# Shaping a Nanobody Against the Toxin RelE

The surface of RelE covered by this nanobody comprised a helix, an N-terminal strand and the edge of another strand. RelE is an addiction module toxin, here from Alphaproteobacteria. All structures and binding effects below were predicted by computation, not measured.

Target sequence: MDKAPVHTVVATLAFQKRAKALGVSEAELNAIYDLYQSNPGFGKVEPRTGGLRKGRVAKAATGKSGGYRVFSFFADAANPVFLLWMIDKTDDDSLTGEQKNAFKAALAKLKKELRK

Starting nanobody: QVQLQESGGGLVQAGGSLRLSCKASGIDGKIKWMTWYRQAPGKERELVALINSDGSTITVDSVKGRFTISRDNVQNTVYLEMNNLKPEDTAVYYCNAGLYGVRVMYWGQGTQVTVSS

Co-folded model of the target and the binder:
């Protein structure tokens, strides 16, 4: 077994502000960054979003049954993985239709920028 | 040169337990994270659990409450405690590690876990 490249993670301002609003600790946030550096395709593509991935992670070290949902976009290995949004499972069950439409529009713009 | 060696795999009955170990050797630097992945026959390799340098962990939903990752910083070893094992947990389990300031990550050879019904 050999080596593989570590991947570049870009956490958007929206993601960072959302994580802060949810009270995600610095340690938990660093673990999320490490996760995507090692596994940029983590999660499953949400239907009708243009490629938004939802990754499910358990909360660290608390013993609580709750978890986070991390929303990301990963076009291919030549591009960074983008962390776009986050929800706490105890507060929200899923993205709303309006949120999915907004992400679809944002991803279309991002994909256009990546081709430049 | 960094090398990762997994151990602790084997054959176990459904409902049973196993403890996997992964020892890192040849470390020239500080380990940033250690991770367990698994790959079942005919399936893509998937993340199971990650532990970073400050002890924070991530565990995927499919093994939540059943698997626990931990590390021993003195021995540079990561563990995966696997409880209430199910036939769908059958896979080759791989260790992965990344170091601070190093743009590559390392993989072990894998250890087979087989859970019989």
């Amino acid at each position: 077994m050999d080596k593989a490249p570590v991947h570049t993670v870009v956490a958007t301002l929206a993601f960072q502000k959302r994580a802060k609003a949810l009270g995600v600790s610095e340690a938990e946030l660093n673990a999320i960054y490490d996760l995507y550096q090692s596994n940029p395709g983590f999660g499953k593509v949400e239907p009708r979003t243009g490629g938004l991935r939802k990754g499910r992670v358990a909360k660290a070290a608390t013993g609580k049954s709750g978890g986070y949902r991390v929303f990301s976009f990963f076009a291919d290995a030549a591009n960074p993985v983008f962390l776009l949004w986050m929800i706490d499972k105890t507060d929200d069950d899923s993205l709303t239709g309006e949120q999915k439409n907004a992400f679809k529009a944002a991803l279309a713009k991002l994909k256009k920028e990546l081709r430049k | 040169q960094v090398q990762l060696q997994e151990s602790g795999g084997g054959l176990v009955q459904a409902g049973g337990s196993l403890r996997l170990s992964c020892k890192a050797s040849g470390i020239d630097g500080k380990i940033k994270w250690m991770t367990w992945y698994r790959q079942a026959p005919g399936k893509e390799r998937e993340l199971v659990a990650l532990i970073n340098s400050d002890g924070s962990t991530i565990t995927v939903d499919s093994v939540k409450g059943r698997f626990t990752i931990s590390r021993d910083n003195v021995q540079n070893t990561v563990y995966l405690e696997m409880n209430n094992l199910k036939p769908e947990d059958t896979a080759v389990y791989y260790c992965n590690a990344g170091l601070y300031g190093v743009r590559v990550m390392y993989w072990g050879q894998g250890t087979q876990v087989t859970v019989s019904s």

Residues are numbered sequentially along each chain, not by an antibody scheme. Each mutant was made from the current lead, initially the starting nanobody, and compared with it.

## 1. S56D and T59S

Binding was evaluated for S56D with T59S, which sharply hurt it in the prediction. In CDR2, Ser56 had rested against RelE Ala27 and hydrogen-bonded to its backbone, while Thr59 paired backbone to backbone with RelE Ala58. The mutant had no reliable pose, and neither mutation could be blamed alone.

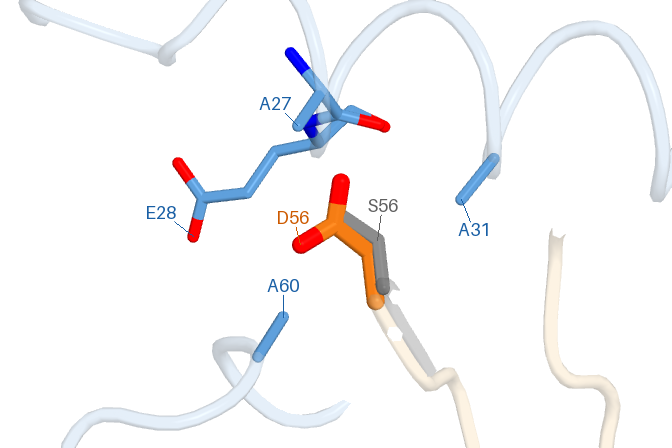
S56D overlaid on the lead's pose near RelE Ala27 and Glu28, with the old side chain gray, the new one orange and target residues blue. Throughout, dashed lines are the polar contacts of just the one model drawn; the description keeps to bonds found in a majority of the models.

## 2. M105H

After M105H, the binder showed a large loss in predicted affinity. Met105 in CDR3 had lain against RelE Ala4, Val6 and Ser38, with a backbone hydrogen bond to Ala4. The histidine mutant could not be placed with confidence, so contacts offered no explanation.

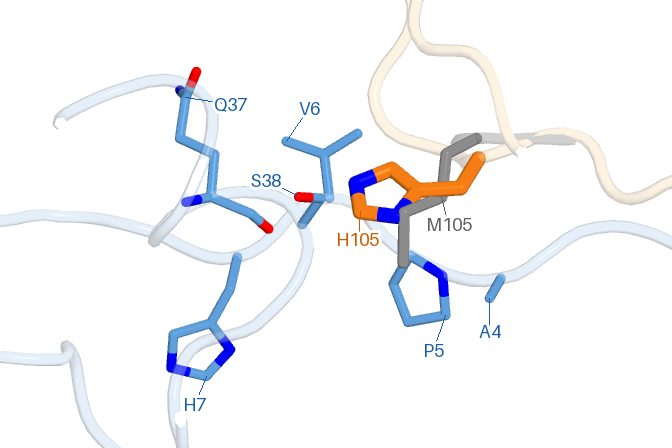
M105H overlaid on the lead's pose near RelE Ala4, Val6 and Ser38.

## 3. W33P

The computed outcome of W33P was a steep loss of binding. Trp33 in CDR1 had covered RelE Val6, Asp34 and Ser38. No dependable complex emerged, perhaps because proline removed that broad aromatic surface and constrained the backbone.

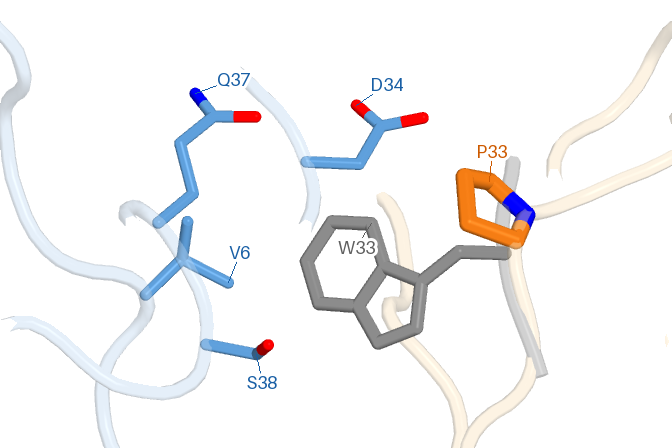
W33P overlaid on the lead's pose near RelE Val6, Asp34 and Ser38.

## 4. I58Y

The I58Y mutant was predicted to be a much weaker binder. Ile58 in CDR2 had nestled among RelE Ala31, Ile32, Leu35 and Val57. The new pose was uncertain, but a large ring with a polar tip probably fitted this hydrophobic patch poorly.

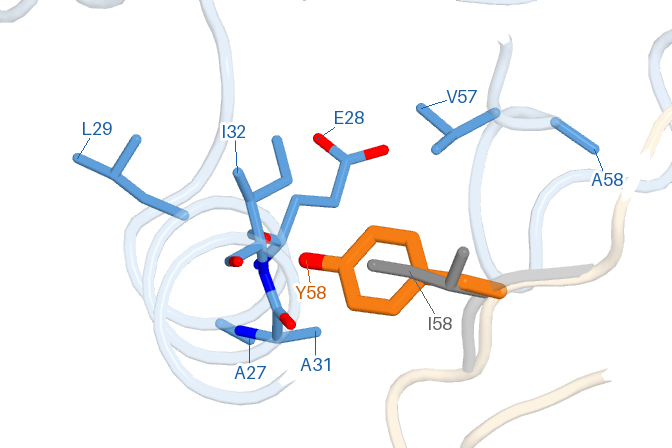
I58Y overlaid on the lead's pose near RelE Ala31, Ile32 and Val57.

## 5. V104Y

The V104Y mutation compromised predicted affinity. Val104 in CDR3 had leaned on RelE Lys3 and Ala4, and the mutant lacked a trustworthy pose. Valine favors an extended backbone and may have suited this strand pairing better than bulky tyrosine.

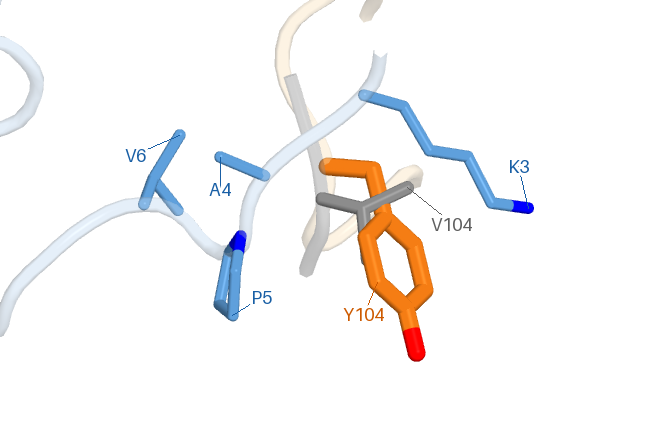
V104Y beside RelE Lys3, Ala4, Pro5 and Val6.

## 6. R103M

When R103M was evaluated, modelled binding suffered badly. Arg103 in CDR3 had paired with the backbone of RelE Val6, while its side chain hydrogen-bonded to that backbone and to Thr8. Methionine cannot donate such side-chain bonds, a possible reason why no convincing complex formed.

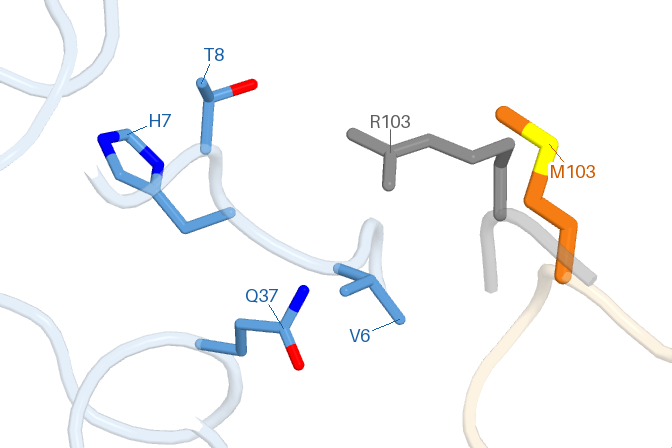
R103M overlaid on the lead's pose near RelE Val6, His7 and Thr8.

## 7. V102A

After V102A, expected affinity fell far below that of the current lead. Val102 in CDR3 had only grazed RelE Val6, and the mutant's placement was unresolved. So slight a contact did not explain the loss; valine may have supported the loop's shape.

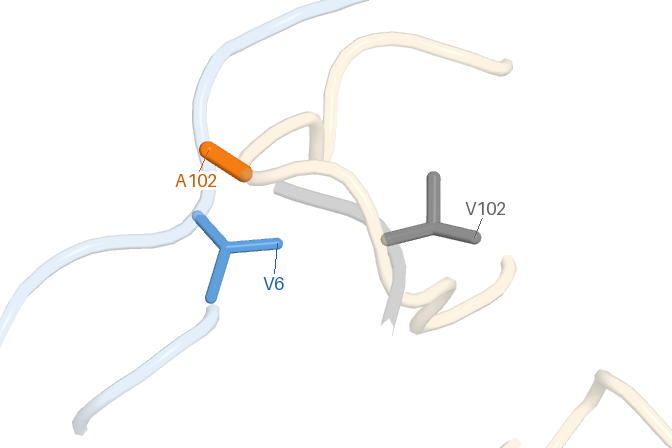
V102A overlaid on the lead's pose near RelE Val6.

## 8. S56D and I58S

The predicted result of S56D with I58S was a large loss. Ser56 had contacted RelE Ala27, and Ile58 the hydrophobic patch around RelE Leu35. With no reliable pose, either mutation was a plausible cause: aspartate may have brought negative charge near RelE Glu28, and serine offered little nonpolar surface.

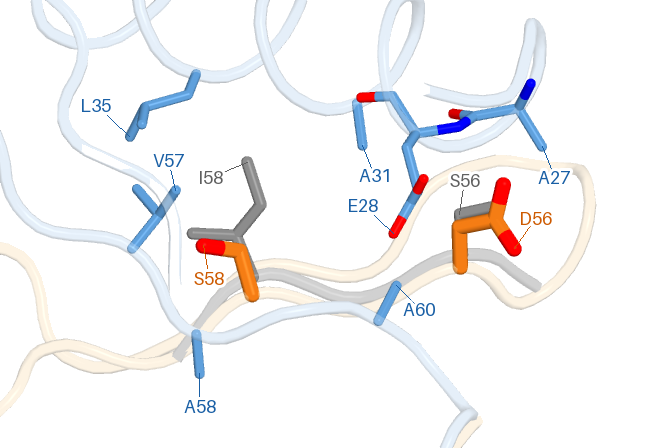
I58S and S56D overlaid on the lead's pose near RelE Ala27, Glu28, Leu35 and Val57.

## 9. T57R

The T57R mutant was computed to bind about as well as the current lead, and was not kept. Threonine and arginine at this CDR2 position both merely brushed RelE Ala60. The long, charged side chain apparently found no partner.

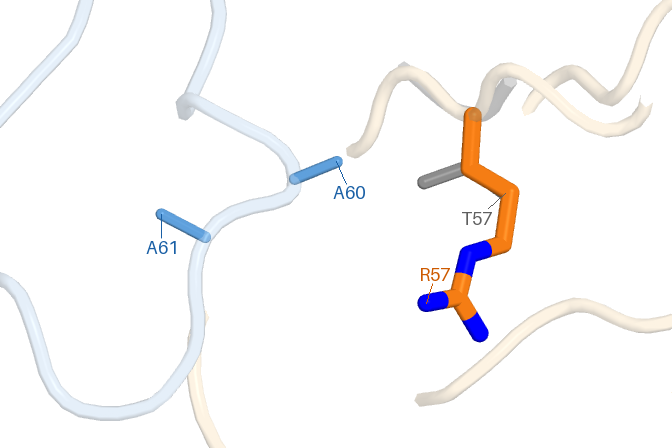
T57R beside RelE Ala60 and Ala61.

## 10. I58V

The I58V mutation lowered predicted affinity. Valine kept the branched, nonpolar character with which Ile58 had met RelE Ala31, Ile32, Leu35 and Val57, yet its pose was uncertain. Together with the tyrosine result, this suggested that the patch demanded a close fit in size and shape.

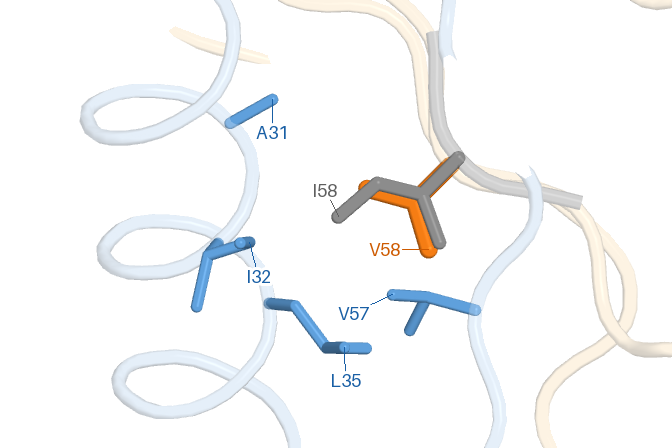
I58V beside RelE Ala31, Ile32, Leu35 and Val57.

## 11. L50V and M105F

Binding was modelled for L50V with M105F, which hurt it severely. Leu50 in CDR2 had pressed against Ala31, Asp34 and Leu35 of the target helix, and Met105 against RelE Ala4, Val6 and Ser38. No credible pose resulted, and the effects of the shorter valine and the rigid phenylalanine could not be separated.

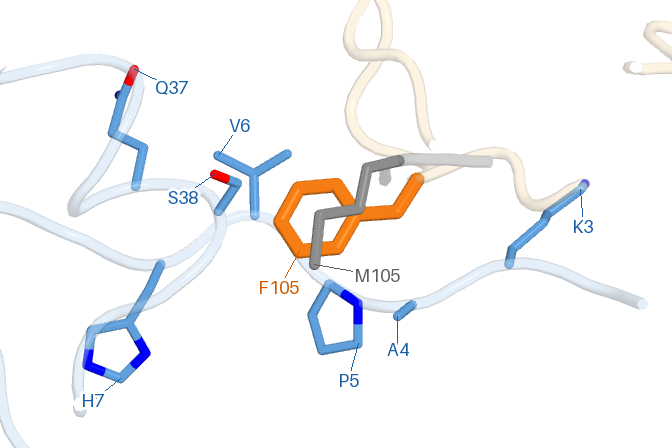
M105F overlaid on the lead's pose near RelE Ala4, Val6 and Ser38.

## 12. M105W

After M105W, the binder lost predicted affinity. The mutant could not be positioned reliably. Tryptophan may have been too large for the space methionine had occupied between the target's N-terminal strand and its Ser38.

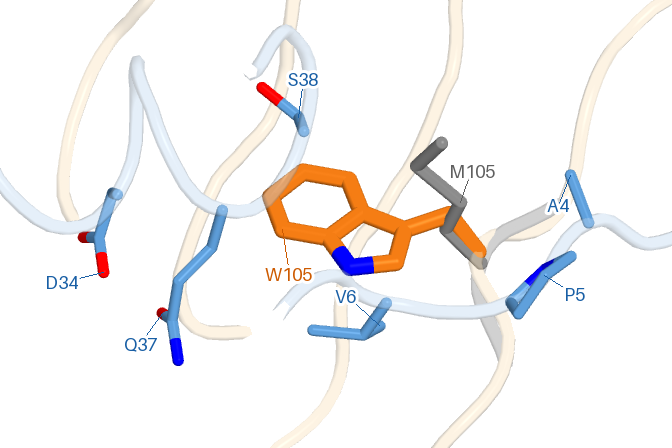
M105W overlaid on the lead's pose near RelE Ala4, Val6 and Ser38.

## 13. M105P

The computed effect of M105P was a heavy loss of binding. Met105 had formed a backbone hydrogen bond with RelE Ala4, and the mutant's pose was doubtful. Proline lacks an amide hydrogen and fits strands poorly, so it probably disturbed that pairing.

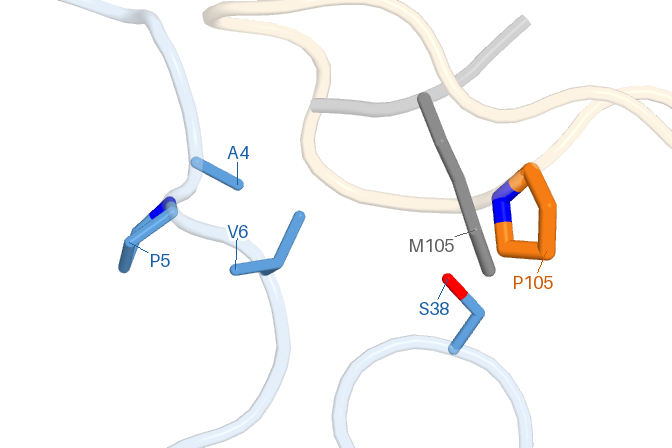
M105P beside RelE Ala4, Pro5, Val6 and Ser38.

## 14. S56A and T57I

The mutant carrying S56A and T57I was predicted to be the stronger binder, and became the current lead. Ala56 still rested on RelE Ala27 but gave up serine's hydrogen bond, which was evidently dispensable. Ile57 lightly touched RelE Ala61 as well as Ala60.

Nearby, the binder's Asn52 gained a hydrogen bond to RelE Asp34, and its Asp54 gained one to RelE Asn30. CDR2 may have settled better against the helix, though neither mutation could be credited alone.

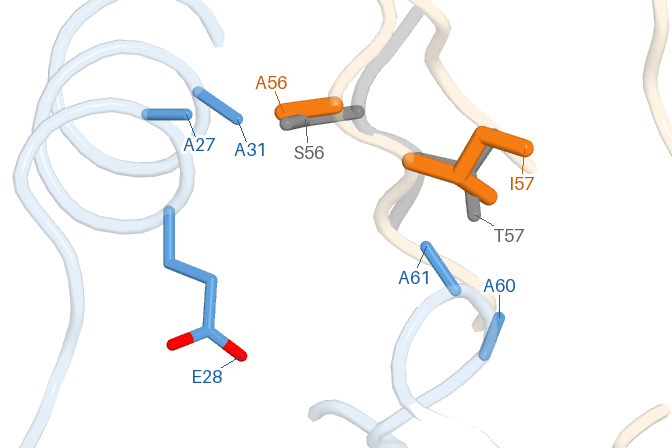
S56A and T57I beside RelE Ala27, Ala60 and Ala61.

## 15. M105H

The M105H mutation, now made alongside S56A and T57I, boosted predicted affinity and was carried forward. His105 preserved the backbone bond to RelE Ala4 and the packing against Ala4, Val6 and Ser38, and added a hydrogen bond to the backbone of RelE Pro5. Elsewhere, the binder's Trp33 lost contact with RelE Val6, and its Tyr37 lost a hydrogen bond to RelE Ser38.

The same mutation had fared very poorly in the starting nanobody. The contacts did not explain the reversal, but a better-seated CDR2 may have let the compact, polar ring make itself useful.

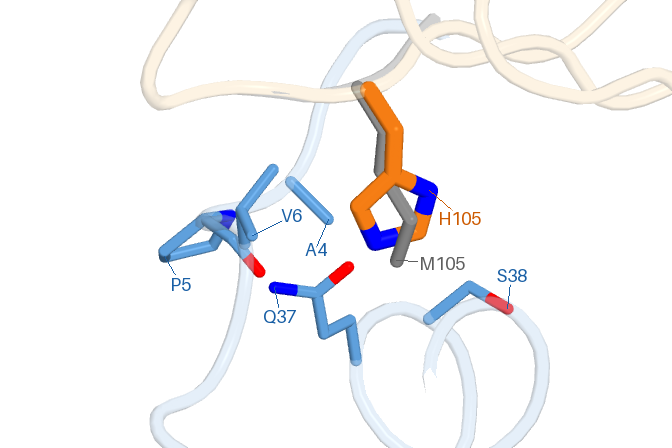
M105H beside RelE Ala4, Pro5, Val6 and Ser38.

## 16. D54E

Evaluation of D54E showed that it helped predicted binding, and it joined the current lead. Asp54 in CDR2 had touched RelE Ala27 and hydrogen-bonded to Asn30. Glutamate kept both interactions and also packed against Asn30, probably thanks to its extra methylene. New hydrogen bonds linked the binder's Tyr37 to RelE Asn39, and its Asn52 to the backbone of RelE Ala27.

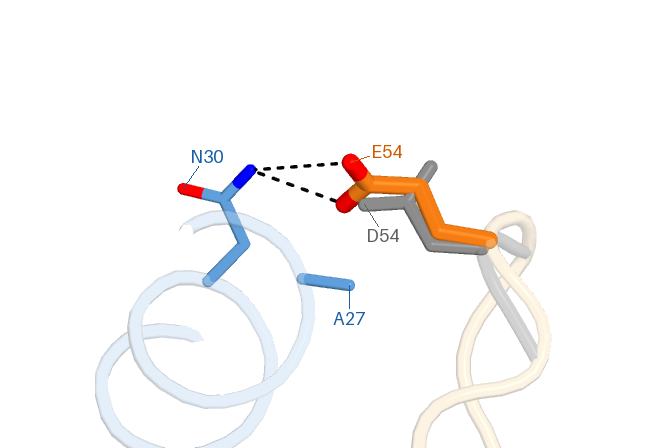
D54E beside RelE Ala27 and Asn30.

## 17. K32D and E54G

After K32D with E54G, computed affinity dropped steeply. Lys32 in CDR1 had formed a salt bridge with RelE Asp34 and a hydrogen bond with Gln37; aspartate instead put two negative charges close together. Gly54 made no stable target contact, giving up glutamate's hold on RelE Ala27 and Asn30. Both changes looked unfavorable, but their shares were unknown.

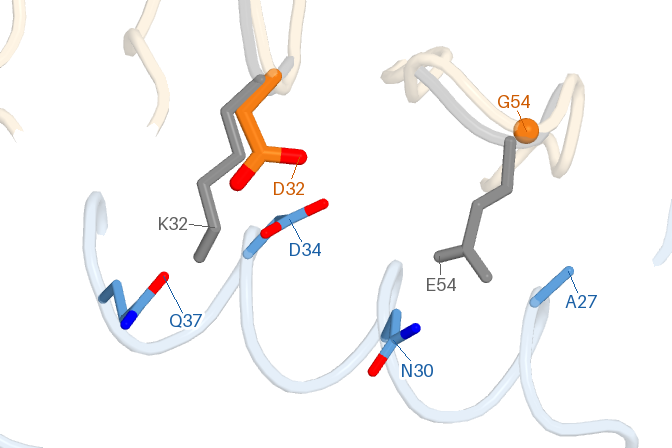
K32D and E54G beside RelE Ala27, Asn30, Asp34 and Gln37.

## 18. T59M and H105K

The predicted outcome of T59M with H105K was a large loss. Met59 retained the backbone bond to RelE Ala58. Lys105 stayed paired with RelE Ala4 and hydrogen-bonded to the backbone of Ser38, but no longer packed against Val6 or Ser38.

The binder's Tyr37 switched its hydrogen bond from RelE Asn39 to Ser38, which the binder's Asn96 also engaged. Its Asn52 and Glu54 both lost contacts with RelE Ala27. The new hydrogen bonds apparently did not repay these losses, though neither mutation was tested alone.

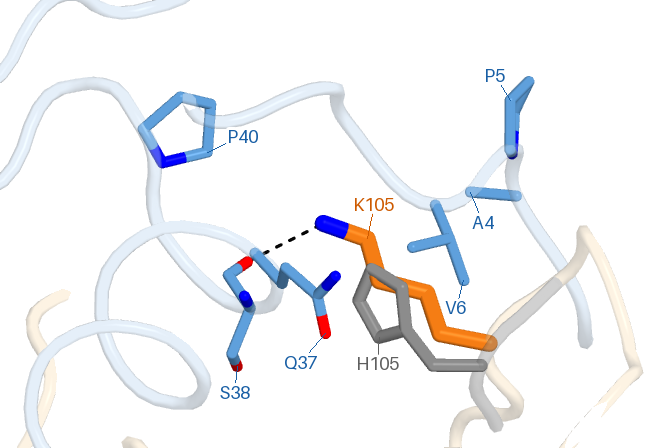
H105K beside RelE Ala4, Val6 and Ser38.

## The resulting design

The best design was mutant 16, carrying D54E, S56A, T57I and M105H. Its interface was modelled with confidence, and it was predicted to bind far better than the starting nanobody.

Final nanobody: QVQLQESGGGLVQAGGSLRLSCKASGIDGKIKWMTWYRQAPGKERELVALINSEGAIITVDSVKGRFTISRDNVQNTVYLEMNNLKPEDTAVYYCNAGLYGVRVHYWGQGTQVTVSS

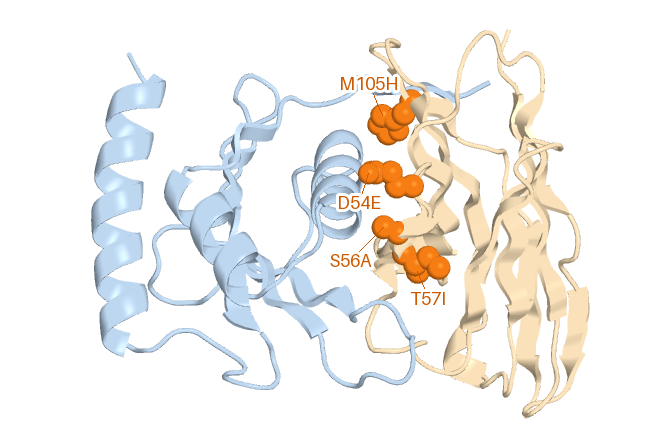
The final complex, with RelE pale blue, the nanobody pale orange and the side chains that differ from the start shown as orange spheres.

## What RelE asked of a binder

Along the target helix, the predictions favored hydrophobic packing bordered by polar contacts. The binder's Leu47, Leu50 and Ile58 gathered around RelE Leu35, while Trp33 covered RelE Asp34, Gln37 and Ser38. The binder's positive Lys32 and polar Asn52 complemented RelE Asp34, and Glu54 reached RelE Asn30. A small alanine at binder position 56, paired with isoleucine at 57, suited the helix's start.

Along the target's N-terminal strand, they favored backbone pairing through the binder's Arg103, His105 and Trp107, with valines retained at 102 and 104. Histidine at 105 was preferred only once CDR2 had changed, so a rejected mutation could merit retesting in a new lead.

The predictions disfavored proline at binder positions 33 and 105, tryptophan at 105, methionine at 103, and resizing Ile58. With less certainty, because these came in paired mutations, they also argued against aspartate at 32 or 56, glycine at 54, and lysine or phenylalanine at 105.